Designing an antibody Fv against a PadR-family protein

The site posed a problem of mixed chemistry: exposed aromatic rings and prolines lay among acidic and basic side chains, so a binder had to cover nonpolar surface without burying unpaired charges. The target was a transcription regulator PadR N-terminal domain-containing protein from Amycolatopsis.

Target sequence: MRSTREMRKLAAVLLAGTAEARFYGDDLRRATHVHRRRLYPLLTLLLERGWLTDGWDGPAPAEPKRYFVLTDVGRRELARP

Starting Fv: VH: EVKLEESGGGLVQPGGSLKLSCAASGFTISDYSMSWVRQTPDKRLELVAATFGDRGTTYYPDSVKGRFTISRDRAKNTLYLQMSSLKSEDTAMYYCTRGSRYYSTRFAYWGQGTLVTVSA VL: DIVMTQSQKFMSTSVGDRVTVTCKASQNVYMFLAWYQQKPGQSPKGLIYSATFRLSGVPDRFIGSGSGTDFTLTISNVQSGDLAEYFCQQAFTVPFTFGAGTKLELK

Predicted starting complex, target first:
């Protein structure tokens, strides 16, 4: 796959987190050095596969902010050699 | 089967209050993000209240903030919208919605709607 | 707020035709774009999520495409049951906002 390098970068960041880790889009972009235009399609693919879930943090008064969580299935699949 | 059934709509005077209910079946409401979306007479759709994620964080747009409150009753598996200080522009069909397991699909399931009419 | 613009309020078509409904976002929403169908007298129904993915039970003649600010919903082999109003909605940031709708009518 043409995006294997970028997927490996994203997987490394996701796998480094705890089971409960919440990943924010800007943090993922900075940690992976993957451009937003390429990062968000990868995140969408992982959401569709059920390898990520998303949610929103939002204590008032701040606007809710989207985060991603690696699922048990996603952790297993991304860890495969 | 996912089912959402709204009730509690009706005719109310400006400044009045109304409480909408959404009875949910086929799933547990605390496991999903839930929302109220309204459709005004000109058919425009607007999110008016939402719950988010496992923490139950709420969101309201400026148009209803301070006047509307979303809440849920876990025992009855029911979502509520408490509306106060109602205005004529709040006249709309109010829909209860649930997201899918993908979360990016916030309005995957819609109830039949309940009509709220605010007029003097 | 992100403004979602559906420039065509009405579109006329015939059974068997191919139609394309357009949607523009006022700023980049990446792939976080959904489409809804509302038939006369009914509540809206989810159709497409994440710009291109069909919800369960949606026929494959409904094709979502686009990213960033420009999105389309293409309906191939239009059937009488597809005569409805179609709304786009950005799911990138709150408030989640909808287009004003495009009504598909029979010629």
């Amino acid at each position: 796959m043409r995006s294997t390098r970028e997927m490996r970068k994203l997987a490394a960041v996701l796998l480094a987190g705890t089971a409960e880790a919440r990943f924010y889009g800007d943090d993922l972009r900075r940690a992976t050095h993957v451009h937003r235009r390429r990062l968000y399609p990868l995140l969408t693919l992982l959401l569709e596969r059920g390898w990520l879930t998303d949610g929103w943090d939002g204590p008032a008064p701040a606007e809710p902010k989207r985060y991603f969580v690696l699922t048990d299935v996603g952790r297993r699949e991304l860890a495969r050699p | 089967e996912v089912k959402l059934e709204e009730s509690g709509g009706g005719l109310v005077q400006p400044g009045g209050s109304l409480k909408l209910s959404c009875a949910a079946s086929g799933f547990t409401i605390s496991d999903y993000s839930m929302s109220w979306v309204r459709q005004t007479p000109d058919k425009r759709l607007e999110l008016v209240a939402a719950t988010f994620g496992d923490r139950g964080t709420t969101y309201y747009p400026d148009s209803v903030k301070g006047r509307f409150t979303i809440s849920r009753d876990r025992a009855k598996n029911t979502l509520y919208l408490q509306m106060s200080s109602l205005k004529s522009e709040d006249t709309a069909m109010y829909y209860c919605t649930r997201g899918s397991r993908y979360y990016s699909t916030r309005f995957a399931y819609w109830g039949q709607g309940t009509l709220v009419t605010v007029s003097a | 707020d992100i403004v979602m613009t559906q420039s065509q309020k009405f579109m006329s078509t015939s059974v068997g035709d191919r139609v394309t409904v357009t949607c523009k976002a006022s700023q980049n929403v990446y792939m976080f774009l959904a489409w809804y169908q509302q038939k006369p007298g009914q509540s809206p129904k989810g159709l497409i999520y994440s710009a291109t993915f069909r919800l369960s039970g949606v026929p494959d003649r409904f094709i979502g495409s686009g990213s960033g600010t420009d999105f389309t919903l293409t309906i191939s082999n239009v059937q009488s049951g597809d005569l409805a109003e179609y709304f786009c909605q950005q799911a990138f940031t709150v408030p989640f906002t909808f287009g004003a709708g495009t009504k598909l009518e029979l010629k």

All structures and binding effects here were model predictions, which experiments might not bear out. Numbering runs sequentially along each chain. Antibody residues are marked VH or VL, and unmarked residues belong to the target. The parent sequence means the best design up to that point.

1. The variant with leucine in place of VH Arg106, valine in place of VL Tyr30, aspartate in place of VL Phe53 and isoleucine in place of VL Ala91 was predicted to bind far worse. It could not be placed reliably. In the parent, VL Tyr30 lay against Arg36 and Tyr40, and VL Phe53 against Glu48, which an aspartate might repel.

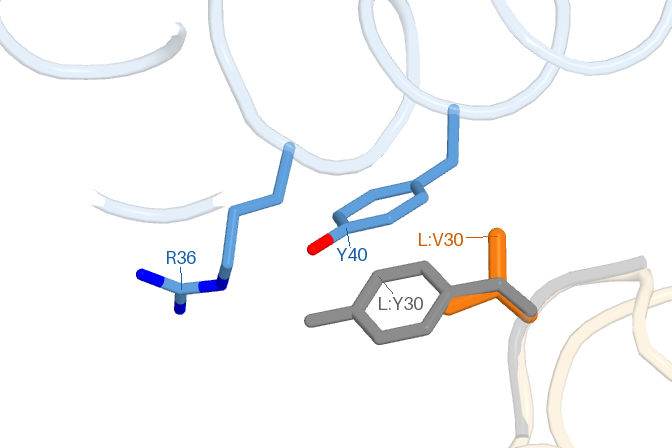
Valine in place of VL Tyr30, overlaid on the parent pose near Arg36 and Tyr40, with the old side chain gray, the new orange and target residues blue. Dashes in these pictures mark polar contacts in a single prediction; some don't hold up in repeat predictions, and the text doesn't count them.

2. Lysine in place of VH Arg55, tryptophan in place of VH Thr57 and valine in place of VL Thr93 looked like a downgrade in silico. The binding mode was uncertain. Lysine retained a positive charge that had sat near Arg22, and tryptophan perhaps crowded Gly58, which the threonine had touched.

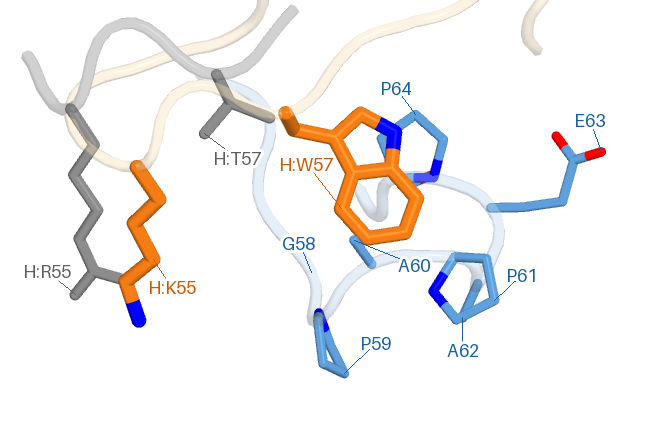
VH Trp57 and VH Lys55 with the target stretch from Gly58 to Pro64.

3. With tyrosine in place of VH Arg55, leucine in place of VH Ser104 and phenylalanine in place of VL Tyr30, predicted binding ranked far below the parent. No dependable pose emerged. Removing the like charge near Arg22 was not enough, and the old contacts did not explain the loss.

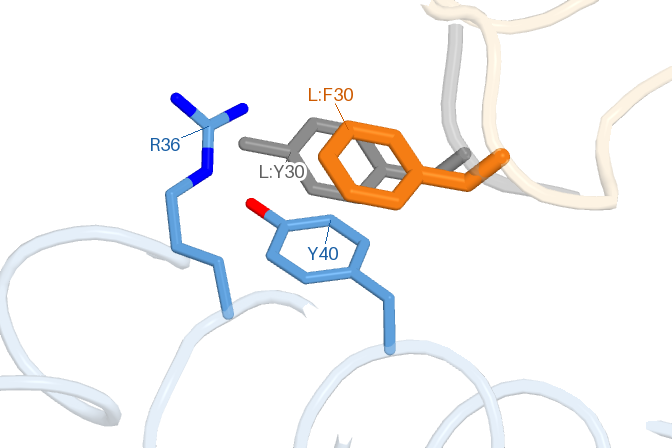
VL Phe30 with Arg36 and Tyr40.

4. For leucine in place of VL Val94, the predicted outcome was a large gain of affinity. This CDR-L3 position kept Trp56 and Pro64 but left Glu63, and the longer hydrocarbon probably fitted those nonpolar rings better. Elsewhere, VH Tyr102 gained contact with Gly50 and backbone hydrogen bonds to Thr53 and Asp54. This became the parent sequence.

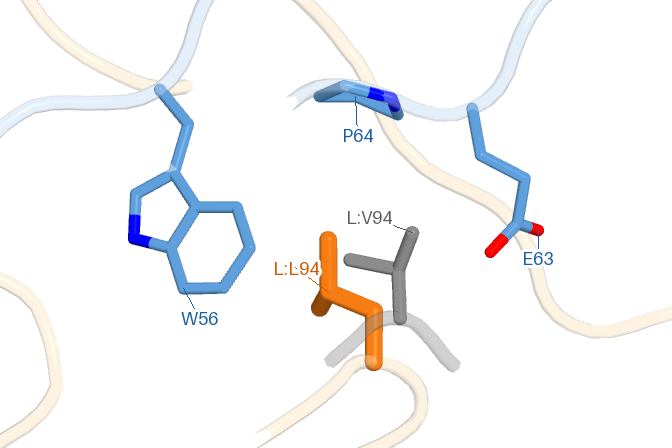
Leucine in place of VL Val94, with Trp56, Glu63 and Pro64.

5. The candidate with alanine in place of VH Ser33, valine in place of VH Thr57 and serine in place of VL Ala91 was predicted to bind worse. Valine resembles threonine but lacks its hydroxyl, and the hydrogen bond to the Trp56 backbone disappeared. VH Tyr102 also lost its new bonds, so either loss could have mattered.

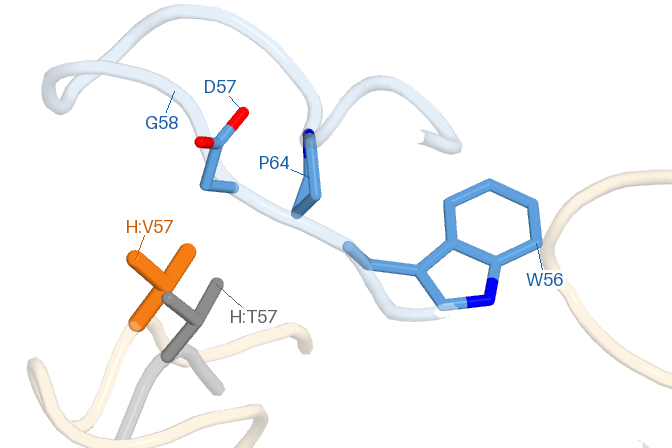
VH Val57 with Trp56, Asp57 and Pro64.

6. Tryptophan in place of VH Tyr102, lysine in place of VH Tyr103, isoleucine in place of VL Tyr30 and arginine in place of VL Leu94 modelled as a severe downgrade. No pose was trustworthy. Charges had replaced residues covering Leu47, Trp56 and Pro64, plausibly a poor match for those nonpolar surfaces.

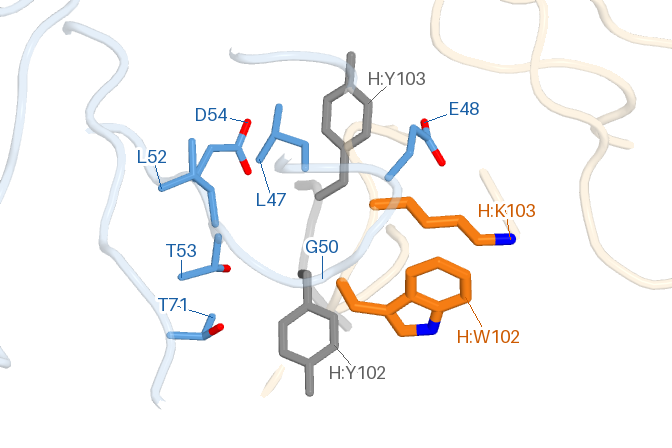
VH Trp102 and VH Lys103 overlaid on the parent pose near Leu47, Gly50 and Thr53.

7. With lysine in place of VL Ser50, aspartate in place of VL Ala91 and asparagine in place of VL Leu94, expected binding fell far below the parent. The geometry was unresolved. The substitutions removed a hydroxyl bonded to Glu48 and made the Trp56 contact polar, while the backbone bond from VL Ala91 to Arg66 had needed no acid.

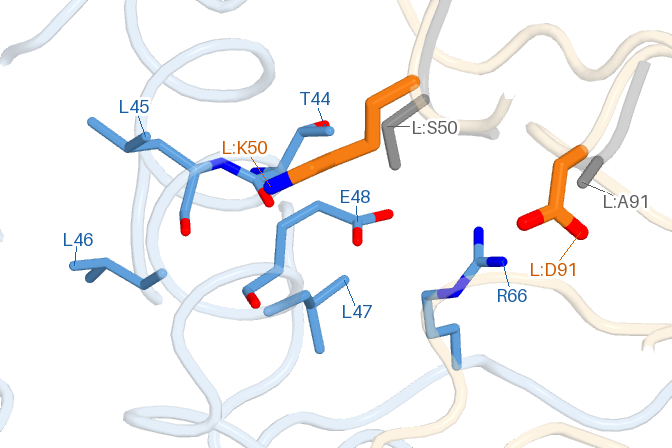
VL Lys50 and VL Asp91 overlaid on the parent pose near Glu48 and Arg66.

8. For valine in place of VH Thr57, tyrosine in place of VL Phe32, and serine in place of both VL Thr93 and VL Leu94, the prediction was a large loss of affinity. No convincing complex formed. VL Phe32 had rested on Tyr40 and Arg66, and VL Ser94 probably offered too little surface to cover Trp56 and Pro64.

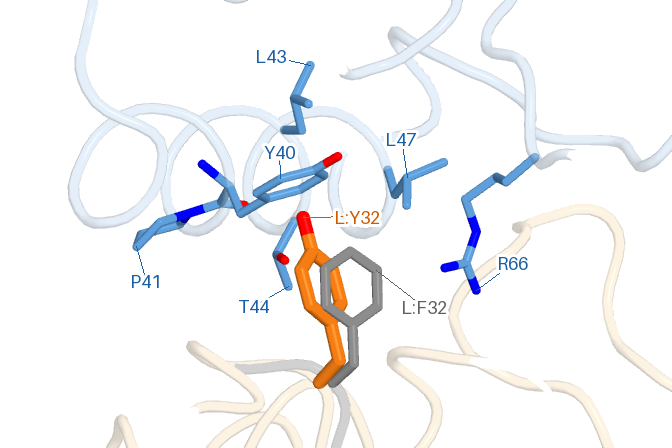
VL Tyr32 overlaid on the parent pose near Tyr40 and Arg66.

9. The variant with lysine in place of VH Tyr103 and tyrosine in place of both VL Ser50 and VL Phe96 was computed to bind much worse. Its placement was unreliable. Added bulk beside Glu48, a hydroxyl against Trp56 or a charge by Leu47 could each have contributed.

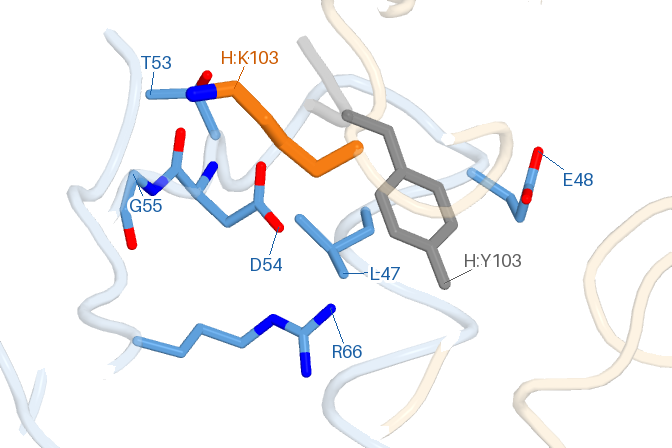
VH Lys103 overlaid on the parent pose near Leu47 and Asp54.

10. Isoleucine in place of VH Tyr103, leucine in place of VL Ser50, methionine in place of VL Phe92 and tyrosine in place of VL Phe96 looked like a major downgrade in silico. The pose stayed uncertain. Leucine could not reproduce the serine's hydrogen bond to Glu48, and methionine removed a ring that had met Tyr40.

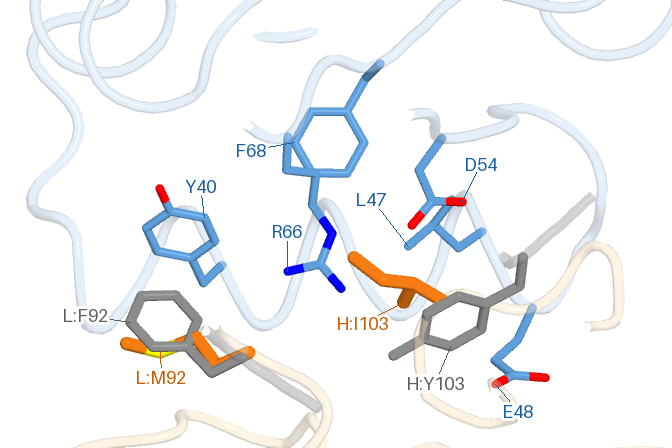
VH Ile103 and VL Met92 overlaid on the parent pose near Leu47 and Tyr40.

11. With glutamate in place of VH Asp54, lysine in place of VH Arg101, and serine in place of both VH Tyr103 and VL Ala91, predicted binding ranked above the parent. VH Ser103 traded packing on Leu47 for a hydrogen bond to Asp54. VH Ser104 gained a bond to the Asp54 backbone, and VH Thr57 one to Asp57. Small hydroxyl groups seemed to suit this acidic strand, although no substitution was isolated. All four were carried forward.

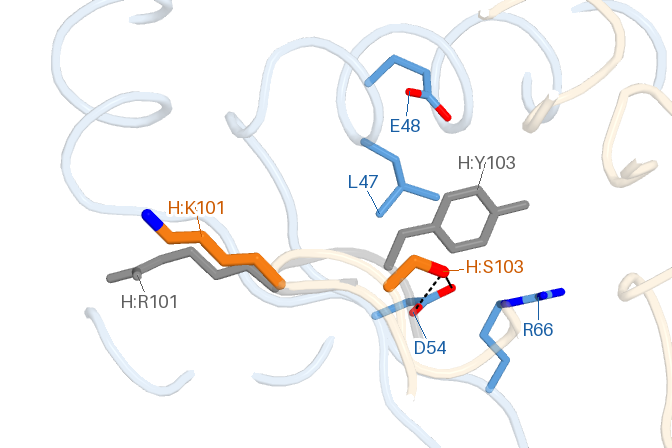
VH Ser103 and VH Lys101 with Leu47 and Asp54.

12. For tryptophan in place of both VH Tyr59 and VL Phe96, threonine in place of VH Ser104 and tyrosine in place of VL Leu94, the predicted outcome was a large loss of affinity. The larger VL rings still touched Trp56, but VH Trp59 moved from Glu63 to Pro64, and VH Thr57 lost Asp57 and Pro64. Crowding was a plausible cause.

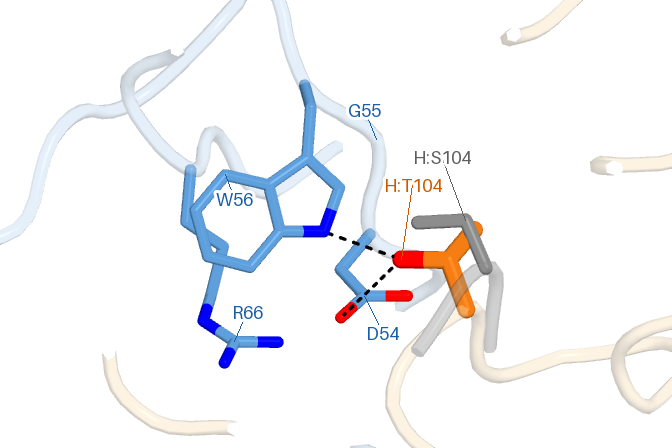
VH Thr104 with Asp54 and Trp56.

13. The candidate with alanine in place of VH Ser103, glutamine in place of VL Met31, leucine in place of VL Phe53 and methionine in place of VL Phe92 was predicted to bind worse. Hydrogen bonding from CDR-H3 to Asp54 thinned. VL Gln31 lost Pro41 and VL Leu53 lost Leu45, suggesting poorer coverage of the target helix.

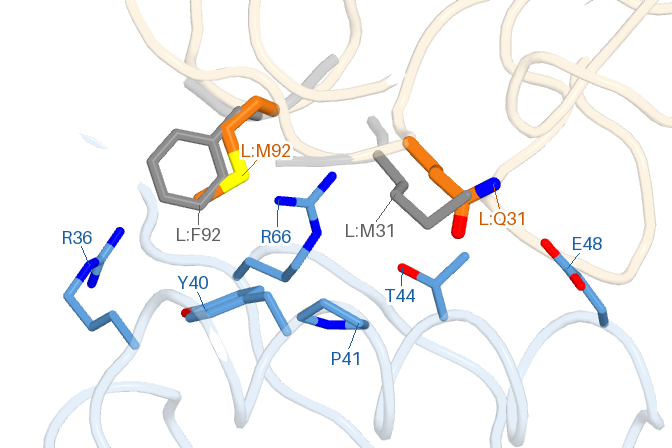
VL Met92 and VL Gln31 with Tyr40, Pro41 and Thr44.

14. Valine in place of VH Ile29, glycine in place of VH Thr105 and alanine in place of VL Leu55 looked like an upgrade in silico. None of the new residues contacted the target steadily, and VH Gly105 gave up Trp56. VH Tyr102 regained Thr71 and its bond to Thr53, and VH Arg55 packed against Asp57, although VH Ser103 lost its bond to Asp54. The benefit was probably indirect, perhaps through loop repositioning. This became the parent sequence.

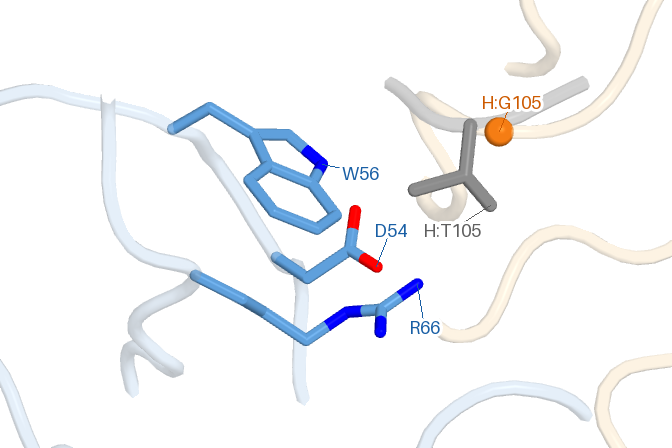
VH Gly105 with Asp54, Trp56 and Arg66.

15. With arginine in place of VL Ser50, predicted binding ranked far below the parent. Despite its complementary charge, arginine abandoned Glu48 and lay against Leu47, while VH Tyr102 lost Gly50, Thr53 and Thr71. This lone substitution suggested that the position needed a short hydrogen-bond donor.

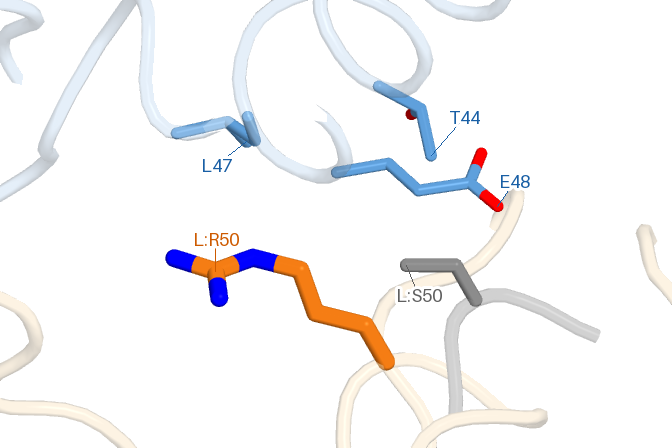
VL Arg50 with Thr44, Leu47 and Glu48.

16. For tryptophan in place of VH Phe52, proline in place of VH Tyr102, phenylalanine in place of VH Ser103 and glutamine in place of VH Arg106, the prediction was a loss of affinity. Proline, which lacks an amide hydrogen, kept the backbone bond to Asp54 but not that to Thr53. Glutamine forfeited a salt bridge with Glu48. New packing on Pro64 and Leu47 apparently did not compensate.

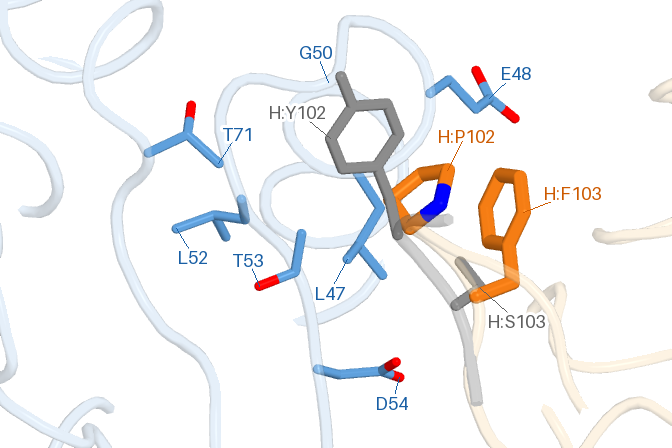
VH Pro102 and VH Phe103 with Leu47, Thr53 and Asp54.

17. The variant with threonine in place of VL Tyr30, tyrosine in place of VL Met31 and glutamate in place of VL Ser91 was computed to bind far worse. The short threonine no longer reached Arg36 or Arg37, though VL Tyr31 added contact with Tyr40. Glutamate kept only the backbone bond to Arg66, possibly leaving its charge unpaired.

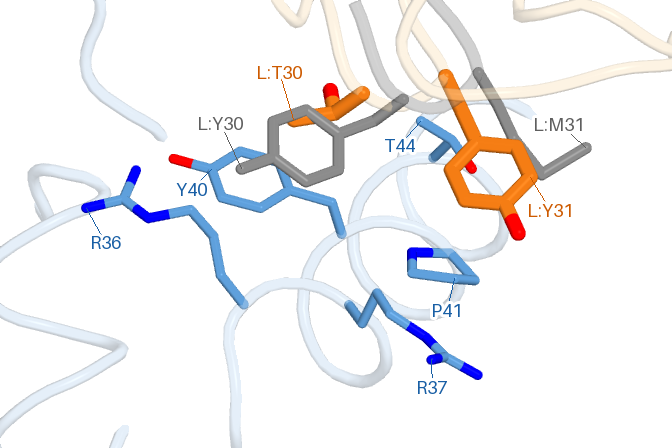
VL Tyr31 and VL Thr30 with Arg36, Arg37 and Tyr40.

18. Lysine in place of VH Arg55, phenylalanine in place of VH Ser103 and threonine in place of VH Ser104 modelled as roughly neutral. Lysine exchanged a salt bridge with Asp57 for a position near the like-charged Arg22. Phenylalanine packed on Leu47 and Asp54, and threonine preserved the bonds to Asp54 and Trp56. Gains and losses may have cancelled, and the parent was retained.

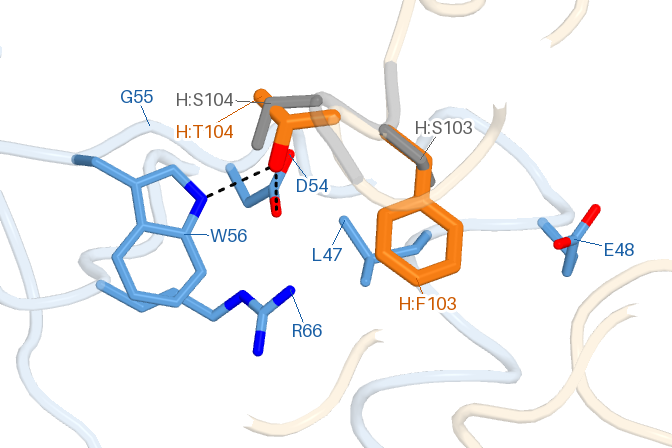
VH Thr104 and VH Phe103 with Leu47, Asp54 and Trp56.

The best design was candidate 14, with a confidently modelled interface and far better predicted binding than the start. It carried VH Val29, Glu54, Lys101, Ser103 and Gly105, and VL Ala55, Ser91 and Leu94.

Final Fv: VH: EVKLEESGGGLVQPGGSLKLSCAASGFTVSDYSMSWVRQTPDKRLELVAATFGERGTTYYPDSVKGRFTISRDRAKNTLYLQMSSLKSEDTAMYYCTRGSKYSSGRFAYWGQGTLVTVSA VL: DIVMTQSQKFMSTSVGDRVTVTCKASQNVYMFLAWYQQKPGQSPKGLIYSATFRASGVPDRFIGSGSGTDFTLTISNVQSGDLAEYFCQQSFTLPFTFGAGTKLELK

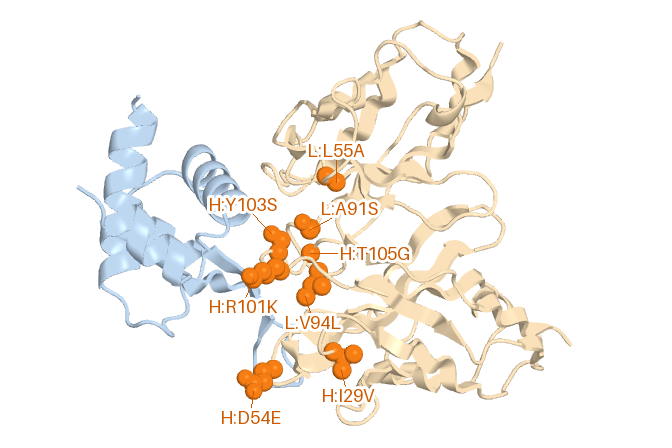
The final complex, with the target pale blue, the binder pale orange and substituted side chains as orange spheres.

The predictions favored nonpolar cover for Trp56 and Pro64, with leucine at VL 94 supported by phenylalanines at VL 96 and VH 52. The aromatic VL Tyr30, VL Phe32 and VL Phe92 enclosed Tyr40. The acids suited well-placed polar partners: VL Ser50 and VH Arg106 for Glu48, a small hydroxyl at VH 104 for Asp54, and VH Thr57 and VH Arg55 for Asp57. Backbone bonds from VH Tyr102 to Thr53 and Asp54, and from VL 91 and VL 92 to Arg66, completed the interface.

The clearest thing to avoid was a long side chain at VL 50, even one of complementary charge. On weaker evidence from combined substitutions, the predictions also disfavored polar or aromatic residues at VL 94, anything larger than serine at VL 91, and loss of the tyrosine at VL 30.